# A Nanobody Against Translation Initiation Factor IF-1

## The target and the site

Translation initiation factor IF-1 is a small bacterial protein that helps the ribosome begin protein synthesis.

Target sequence: MEKLTYYQEITFNGKKQKRKKEEVIKMTGKVTKMHSTKNYDVLLENDQEIKAYISGKMSLHNIKLIPGDMVDVEISPFNLTLGRIVFRHK

Starting nanobody (VHH): EVQLVESGGGLVQPGGSLTLSCAASGFTFSRNFMAWYRQAPGKKRELVAYISSKGETIYMDSVKGRFTISRDNAKNSVYLQMNSLRAEDTAVYYCAAPGRREGTMSWGQGTLVTVSS

The two are predicted to dock like this:
């Protein structure tokens, strides 16, 4: 069975590189609370509320979220209660 | 306090089947996800299967088509049906749920599954 591998861009020693990304759980959700410009509560499509932080890419593009925004969240299989917001839906 | 009690582990031959059960208490079961993890000797604990409060499921690739996670909200229980078992499925299997504190997980004590000739 072929394993899906994706890459994400990171910076190492001042140079941009692509690194192998581990498999993550992907869900949509709605922002319910802003704790800071980077940290939010998100109600996932499965009715689970989690804490989530915005991705470095979204932060670099000055993406700001407000309660009610619909987002895509990546959840680590190592802690199912925490997520990373990677996309804001229009 | 969240309590998770696994049962159903044992010794089984390759190609065999087992059903694991996890009885849960100390939280609102019907509103929370449940998961099964496993840990083989010398390896880190890994997610096997996930089930949302709505019954949506996610499986690790190596168990897709062989394992089925299910839940019974009336009994506060989650199950793992394991079919076509292989030697590499040998591990301690843990039931998991969200912990009482935000950002934490709760774990059961585990049930041993051994797949051997």
């Amino acid at each position: 069975m072929e394993k899906l591998t994706y890459y994400q861009e990171i910076t190492f020693n001042g140079k941009k590189q692509k690194r192998k990304k581990e498999e993550v759980i992907k869900m949509t959700g709605k922002v319910t609370k802003m704790h800071s410009t980077k940290n939010y509560d998100v109600l996932l499509e499965n009715d689970q509320e989690i804490k989530a932080y915005i991705s470095g890419k979204m932060s670099l593009h000055n993406i700001k979220l407000i309660p009610g925004d619909m987002v895509d969240v990546e959840i680590s299989p190592f802690n199912l209660t925490l997520g990373r917001i990677v996309f804001r839906h229009k | 306090e969240v309590q998770l009690v696994e049962s159903g582990g044992g010794l089984v031959q390759p190609g065999g089947s087992l059903t694991l059960s996890c009885a849960a208490s100390g939280f609102t079961f019907s509103r929370n996800f449940m998961a099964w993890y496993r840990q083989a000797p010398g390896k880190k604990r890994e997610l096997v299967a996930y089930i949302s409060s709505k019954g949506e499921t996610i499986y690790m690739d190596s168990v897709k088509g062989r394992f089925t996670i299910s839940r019974d909200n009336a009994k506060n229980s989650v199950y793992l049906q394991m079919n076509s078992l292989r030697a590499e499925d040998t591990a301690v299997y843990y039931c998991a749920a969200p912990g009482r504190r935000e950002g934490t997980m709760s774990w059961g004590q585990g049930t041993l599954v051994t797949v051997s000739s």

Numbering runs sequentially along each chain and follows no antibody scheme. The site includes two target loops, one around Asn46 and one from Pro77 to Thr81, together with strand residues such as Ile25, Gln48 and Lys51. All structures and binding outcomes here are computed predictions, and none comes from an assay.

Each step alters the working design, meaning the best variant so far, and is compared with it.

## Step 1: p.Met105Leu

The short version for p.Met105Leu: much worse predicted binding. Met105, in the binder's CDR3, rests against target Asn79 and Leu80, whereas the variant has no reliable placement on the target. Both side chains are hydrophobic, so branched leucine may simply fit poorly where flexible methionine can adapt. Met105 stays.

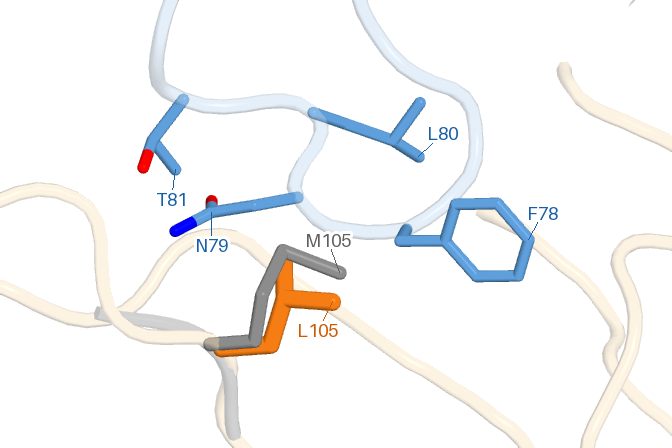
p.Met105Leu laid onto the earlier pose, with the old side chain gray, the new one orange, and target Phe78 through Thr81 blue. Each close-up shows one of several predicted models, with close polar atoms joined by dashes; the discussion ignores those that don't recur across predictions.

## Step 2: p.Phe33Asn

Introduced into this binder, p.Phe33Asn is a large predicted setback. The CDR1 phenylalanine lies against target Gln48, Leu80 and Thr81, and with asparagine no convincing complex emerges. A small polar amide probably cannot cover the same surface, so the ring is retained.

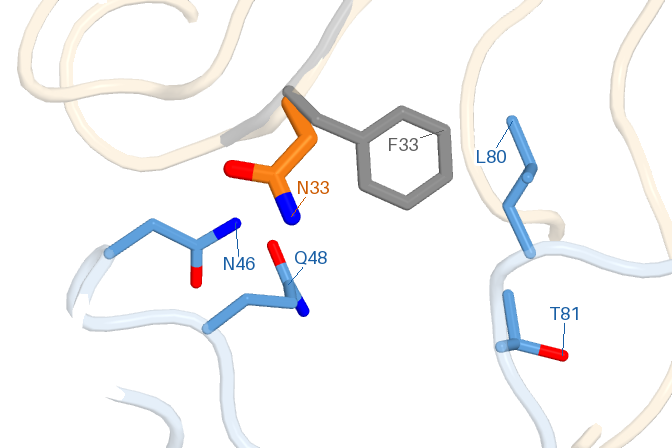
p.Phe33Asn laid onto the earlier pose, with target Asn46, Gln48, Leu80 and Thr81.

## Step 3: p.Ser52Met and p.Lys54Arg

Upon p.Ser52Met and p.Lys54Arg, the complex is predicted to form more readily. In CDR2, Ser52 touches only target Asn46, while methionine also reaches target Met1 and Met27. Arginine preserves lysine's salt bridge to target Asp47, and binder Tyr37 loses contact with target Leu80. The added hydrophobic contact may explain the gain, but neither change is tested alone. Both enter the working design.

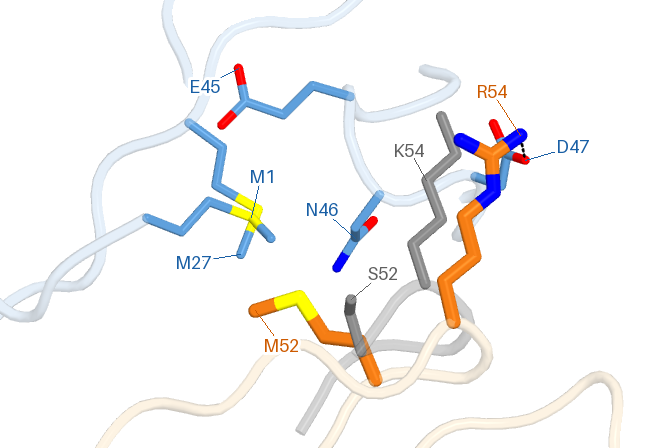
p.Ser52Met and p.Lys54Arg with target Met1, Met27, Asn46 and Asp47.

## Step 4: p.Tyr50Asp

The change p.Tyr50Asp is expected to make the nanobody bind far worse. Tyr50 in CDR2 does two jobs, contacting target Ile25 and Leu80 and hydrogen bonding to target Asn46. The variant's position is uncertain, plausibly because aspartate removes the ring and puts a charge beside nonpolar groups. Tyr50 stays.

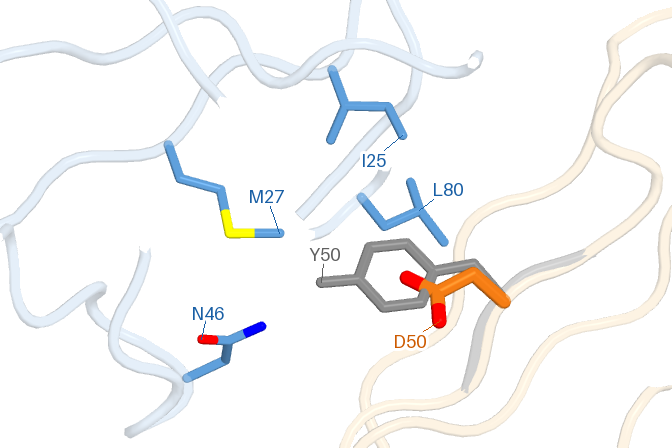
p.Tyr50Asp laid onto the earlier pose, with target Ile25, Met27, Asn46 and Leu80.

## Step 5: p.Asn32Leu and p.Met52Ser

In short, p.Asn32Leu with p.Met52Ser is predicted to weaken binding. Binder position 32, in CDR1, has no stable target contact before or after. Binder position 52 gives up its contacts with target Met1, Met27 and Asn46. That loss is a reasonable explanation, although leucine may contribute. Neither change is kept.

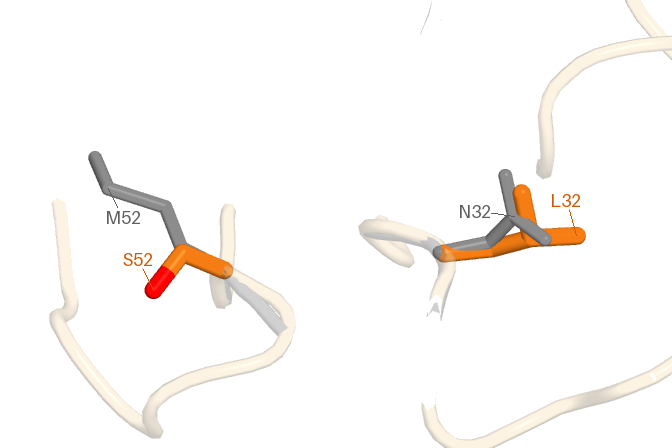
p.Met52Ser and p.Asn32Leu, with the old binder laid onto the new pose.

## Step 6: p.Tyr59Trp and p.Gly103Leu

Introduced together, p.Tyr59Trp and p.Gly103Leu are a predicted setback. In CDR2, Tyr59 only grazes target Lys3, whereas Trp59 contacts target Tyr7 and Glu9 and pairs its backbone with that of Tyr7. In CDR3, the Gly103 backbone hydrogen bonds to target Asn79 and Thr81. Leucine loses the Thr81 bond while touching target Lys51 and Leu82.

The whole binder shifts, and its Met52, Glu56 and Ile58 leave target Met1. New contacts need not make up for those they displace, and the pair is dropped.

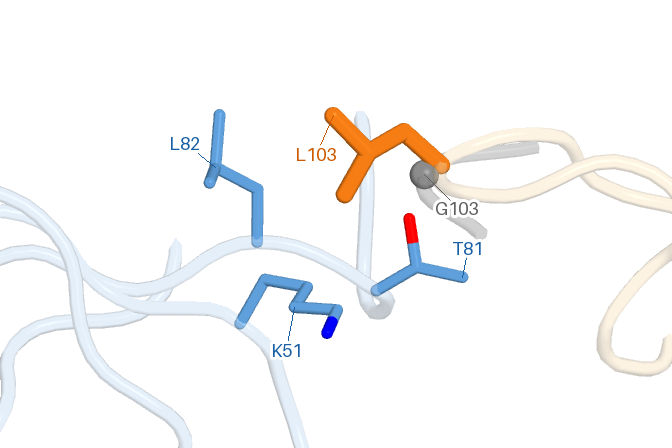
p.Gly103Leu with target Lys51, Thr81 and Leu82, the old binder laid onto the new pose.

## Step 7: p.Met52Ser and p.Gly103Asp

With p.Met52Ser and p.Gly103Asp, the complex is expected to form less readily. Binder Asp103 keeps both backbone hydrogen bonds and adds contact with target Leu82. Binder Ser52 still touches target Asn46 but misses Met1 and Met27. The parallel with step 5 suggests that serine is costly, though it is again not isolated. The working design is unchanged.

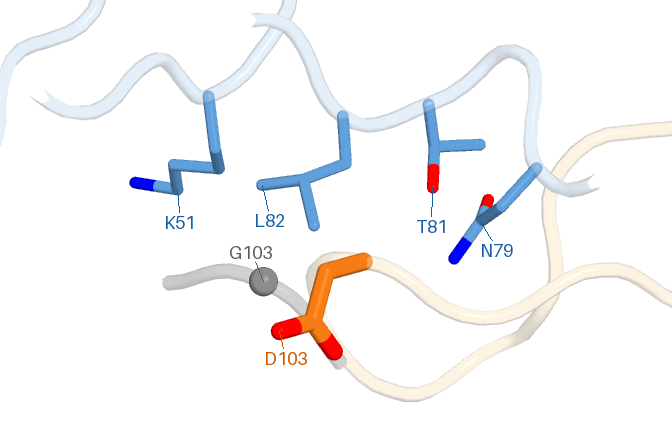
p.Gly103Asp with target Lys51, Asn79, Thr81 and Leu82.

## Step 8: p.Ile58Tyr

The change p.Ile58Tyr is predicted to make the nanobody bind worse. Ile58 in CDR2 sits against target Met1, Lys3 and Ile25. Tyrosine trades these for target Met27, and binder Met52 also loses target Met1. The larger ring seems to fit this patch less well, despite contacts gained elsewhere. Ile58 stays.

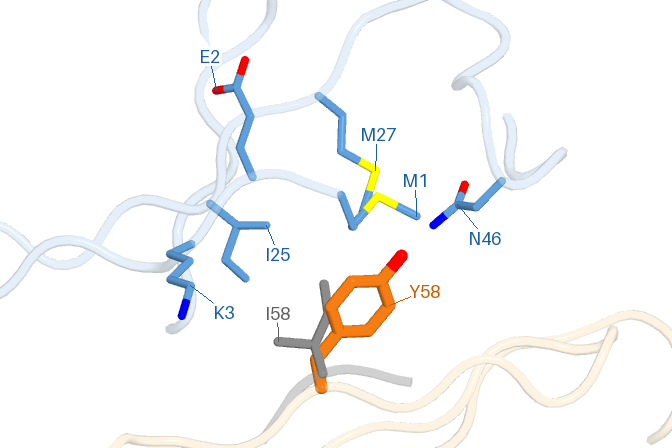
p.Ile58Tyr with target Met1, Lys3, Ile25 and Met27.

## Step 9: p.Arg54Tyr

The short version for p.Arg54Tyr: binding is predicted to be much weaker. Binder Arg54 forms a salt bridge with target Asp47, and the variant yields no dependable binding geometry. A neutral, rigid ring is presumably a poor partner for this acidic loop. Arginine remains.

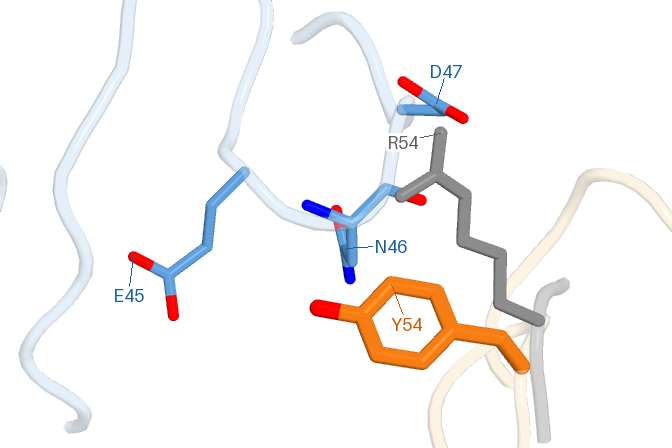
p.Arg54Tyr with target Glu45, Asn46 and Asp47.

## Step 10: p.Asn32Arg

Placed in this binder, p.Asn32Arg is a major setback for computed binding. Binder Asn32 has no persistent target contact and the variant cannot be placed with confidence, so contacts do not explain the result. The change is discarded.

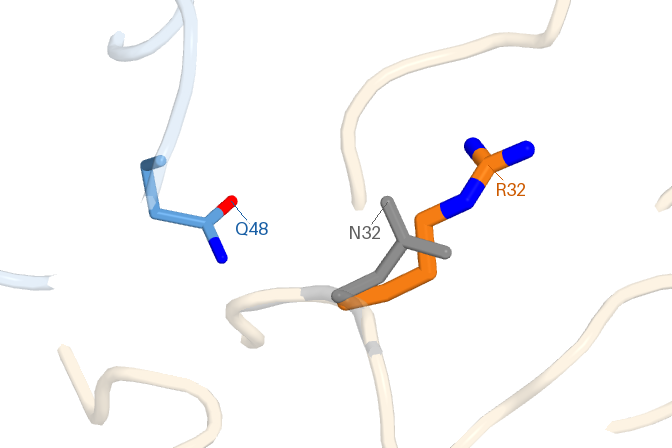
p.Asn32Arg laid onto the earlier pose, with target Gln48.

## Step 11: p.Phe33Val

Upon p.Phe33Val, the modelled complex forms far less readily. Where the binder's ring meets target Gln48, Leu80 and Thr81, valine gives no trustworthy arrangement. Read alongside step 2, this suggests that hydrophobicity is not enough and that the ring's size or flat shape matters. Phe33 stays.

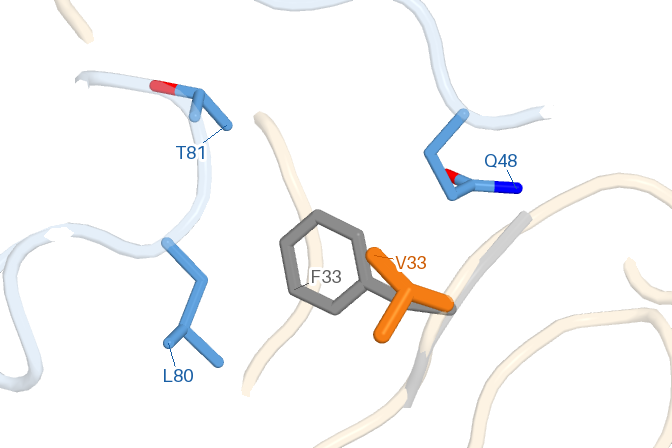
p.Phe33Val laid onto the earlier pose, with target Gln48, Leu80 and Thr81.

## Step 12: p.Glu102Pro

The change p.Glu102Pro is predicted to make the nanobody bind better. Glu102 in CDR3 forms a salt bridge with target Lys51 but also lies near the negative charge of target Asp41. Proline still touches Lys51 and removes both charge interactions. New hydrogen bonds join binder Ser53 to the target Asn46 backbone, and the binder Thr104 backbone to target Thr81.

Relief of repulsion, perhaps with a stiffer loop, appears to outweigh the lost salt bridge. Pro102 joins the working design.

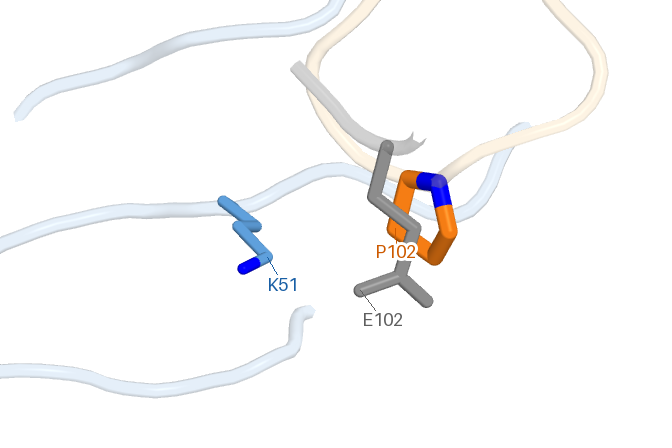
p.Glu102Pro with target Lys51.

## Step 13: p.Asn32Ile

In brief, p.Asn32Ile is expected to worsen binding. Either side chain only brushes target Gln48. Binder Lys64 now approaches the like charge of target Lys3, but the local contacts offer no explanation. Asn32 is retained.

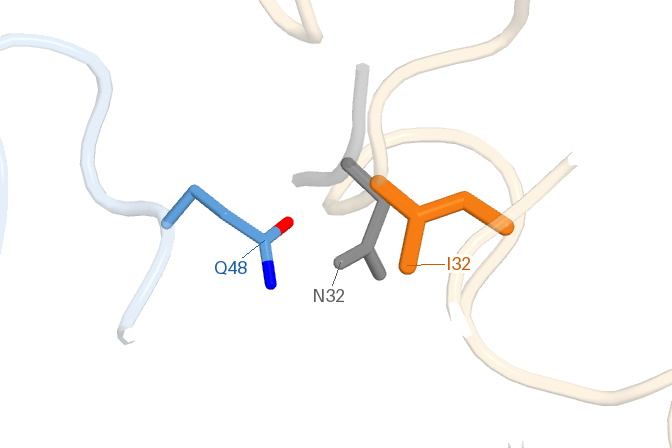
p.Asn32Ile with target Gln48.

## Step 14: p.Met52Lys

Introduced into the working design, p.Met52Lys is a severe predicted setback. Binder Met52 contacts target Met1, Met27 and Asn46, while the lysine variant finds no well-defined placement. Its long side chain may carry a charge into the nonpolar patch formed by the target's methionines. The change is not kept.

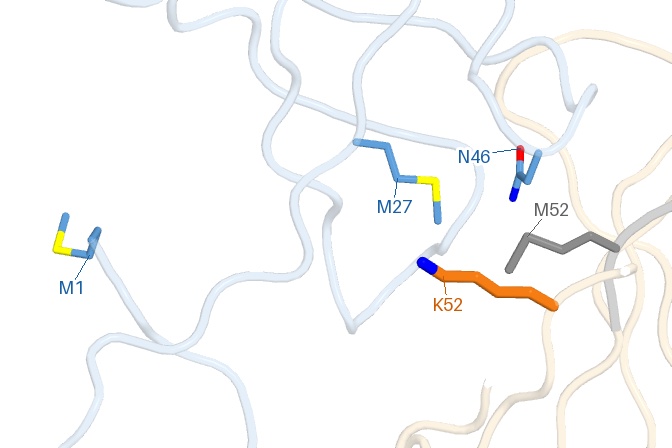
p.Met52Lys with target Met1, Met27 and Asn46.

## Step 15: p.Ser53His and p.Gly103Asn

After p.Ser53His and p.Gly103Asn, the complex is expected to form much less readily. Binder Ser53 hydrogen bonds to the target Asn46 backbone, and binder Gly103 to target Asn79 and Thr81. With both enlarged, the binding mode is unresolved. Crowding at either target loop could be responsible, and both changes are dropped.

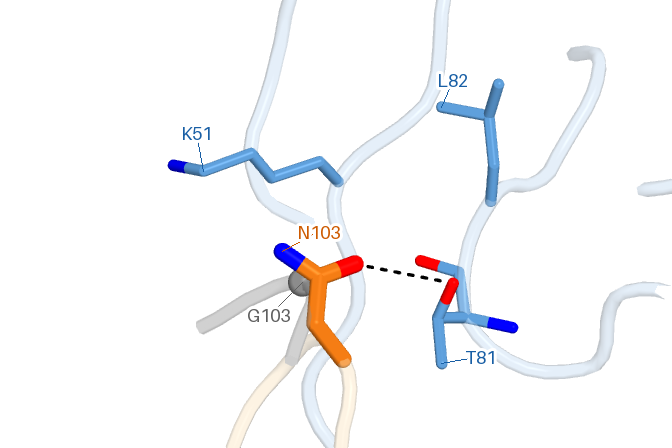
p.Gly103Asn with target Lys51, Thr81 and Leu82.

## Step 16: p.Arg31Leu and p.Gly103Asn

Together, p.Arg31Leu and p.Gly103Asn make predicted binding far worse. Arg31 in CDR1 has no lasting target contact, yet again no credible complex results. Suspicion falls on the change shared with step 15, since binder Gly103 may allow a backbone shape that suits its hydrogen bonds. Asparagine is never tested there alone, however. Neither change is carried forward.

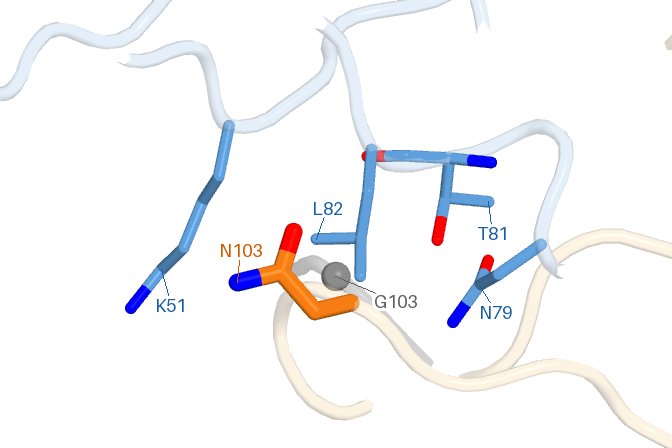
p.Gly103Asn laid onto the earlier pose, with target Lys51, Asn79, Thr81 and Leu82.

## Step 17: p.Tyr59Ile

The short version for p.Tyr59Ile: about the same predicted binding. Both residues merely skim target Lys3, which suggests a peripheral position. Elsewhere, binder Tyr50 gains target Met1, binder Met52 loses target Met27, and binder Ser53 loses its hydrogen bond. The working design keeps Tyr59.

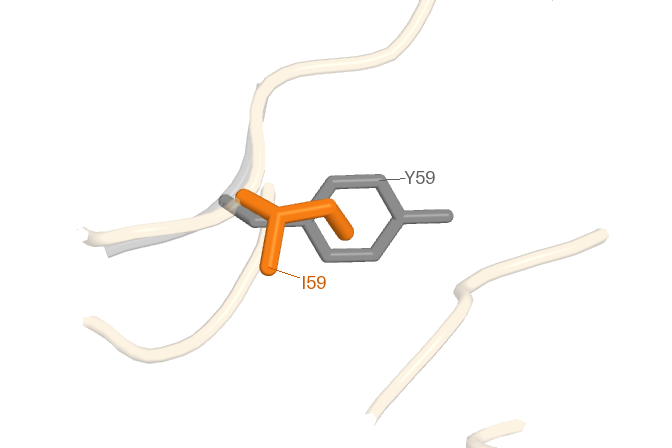
Close-up of p.Tyr59Ile.

## Step 18: p.Met52Asp

Introduced into this binder, p.Met52Asp is a predicted improvement. Aspartate gives up target Met1 and Met27 but stays against target Asn46 and now hydrogen bonds to it. Binder Asn32 and the binder Phe33 backbone gain hydrogen bonds to target Gln48. Binder Tyr50 picks up target Met1, while binder Leu47 loses target Pro77.

A short hydrogen-bond acceptor may suit this spot better than methionine's nonpolar reach. Charge alone would be a poor guide, since the target loop is acidic and yet lysine fares far worse. Asp52 is kept.

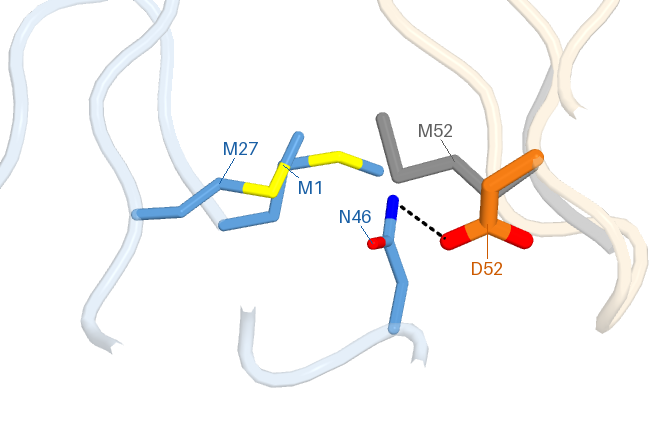
p.Met52Asp with target Met1, Met27 and Asn46.

## The final design

The variant from step 18 is the best of the series and is predicted to bind far better than the start, with a confidently modelled interface. It differs from the start by p.Ser52Asp, p.Lys54Arg and p.Glu102Pro.

Final sequence: EVQLVESGGGLVQPGGSLTLSCAASGFTFSRNFMAWYRQAPGKKRELVAYIDSRGETIYMDSVKGRFTISRDNAKNSVYLQMNSLRAEDTAVYYCAAPGRRPGTMSWGQGTLVTVSS

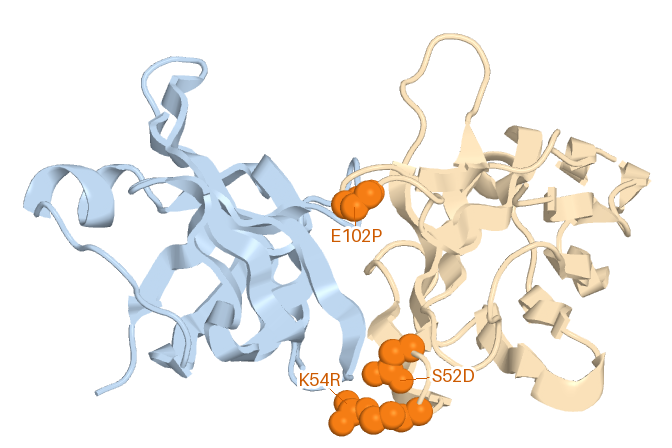
The whole final complex, with the target pale blue, the binder pale orange and the side chains that differ from the start as orange spheres.

## What this target wants from a binder

The predictions favor a hydrophobic cluster around target Leu80, with aromatic rings at binder positions 33 and 50 and a flexible methionine at 105, supported by framework Tyr37 and Leu47. Beside it, binder Ile58 suits the patch around target Met1 and Ile25 better than tyrosine does.

Along target Glu45 to Gln48, they favor polar binder residues: Asn32, Asp52, Ser53 and a basic side chain at 54. In the final model, binder Arg54 hydrogen bonds to the target Glu45 backbone in place of its earlier salt bridge. In CDR3, they favor proline over glutamate at 102 and glycine at 103, with the binder backbone bonding to target Asn79 and Thr81.

The predictions argue against shrinking the binder's rings at 33 and 50, and against leucine at 105, lysine at 52, tyrosine at 54, and arginine or isoleucine at 32. Larger residues at 103 also look unfavorable, although that evidence comes only from paired changes.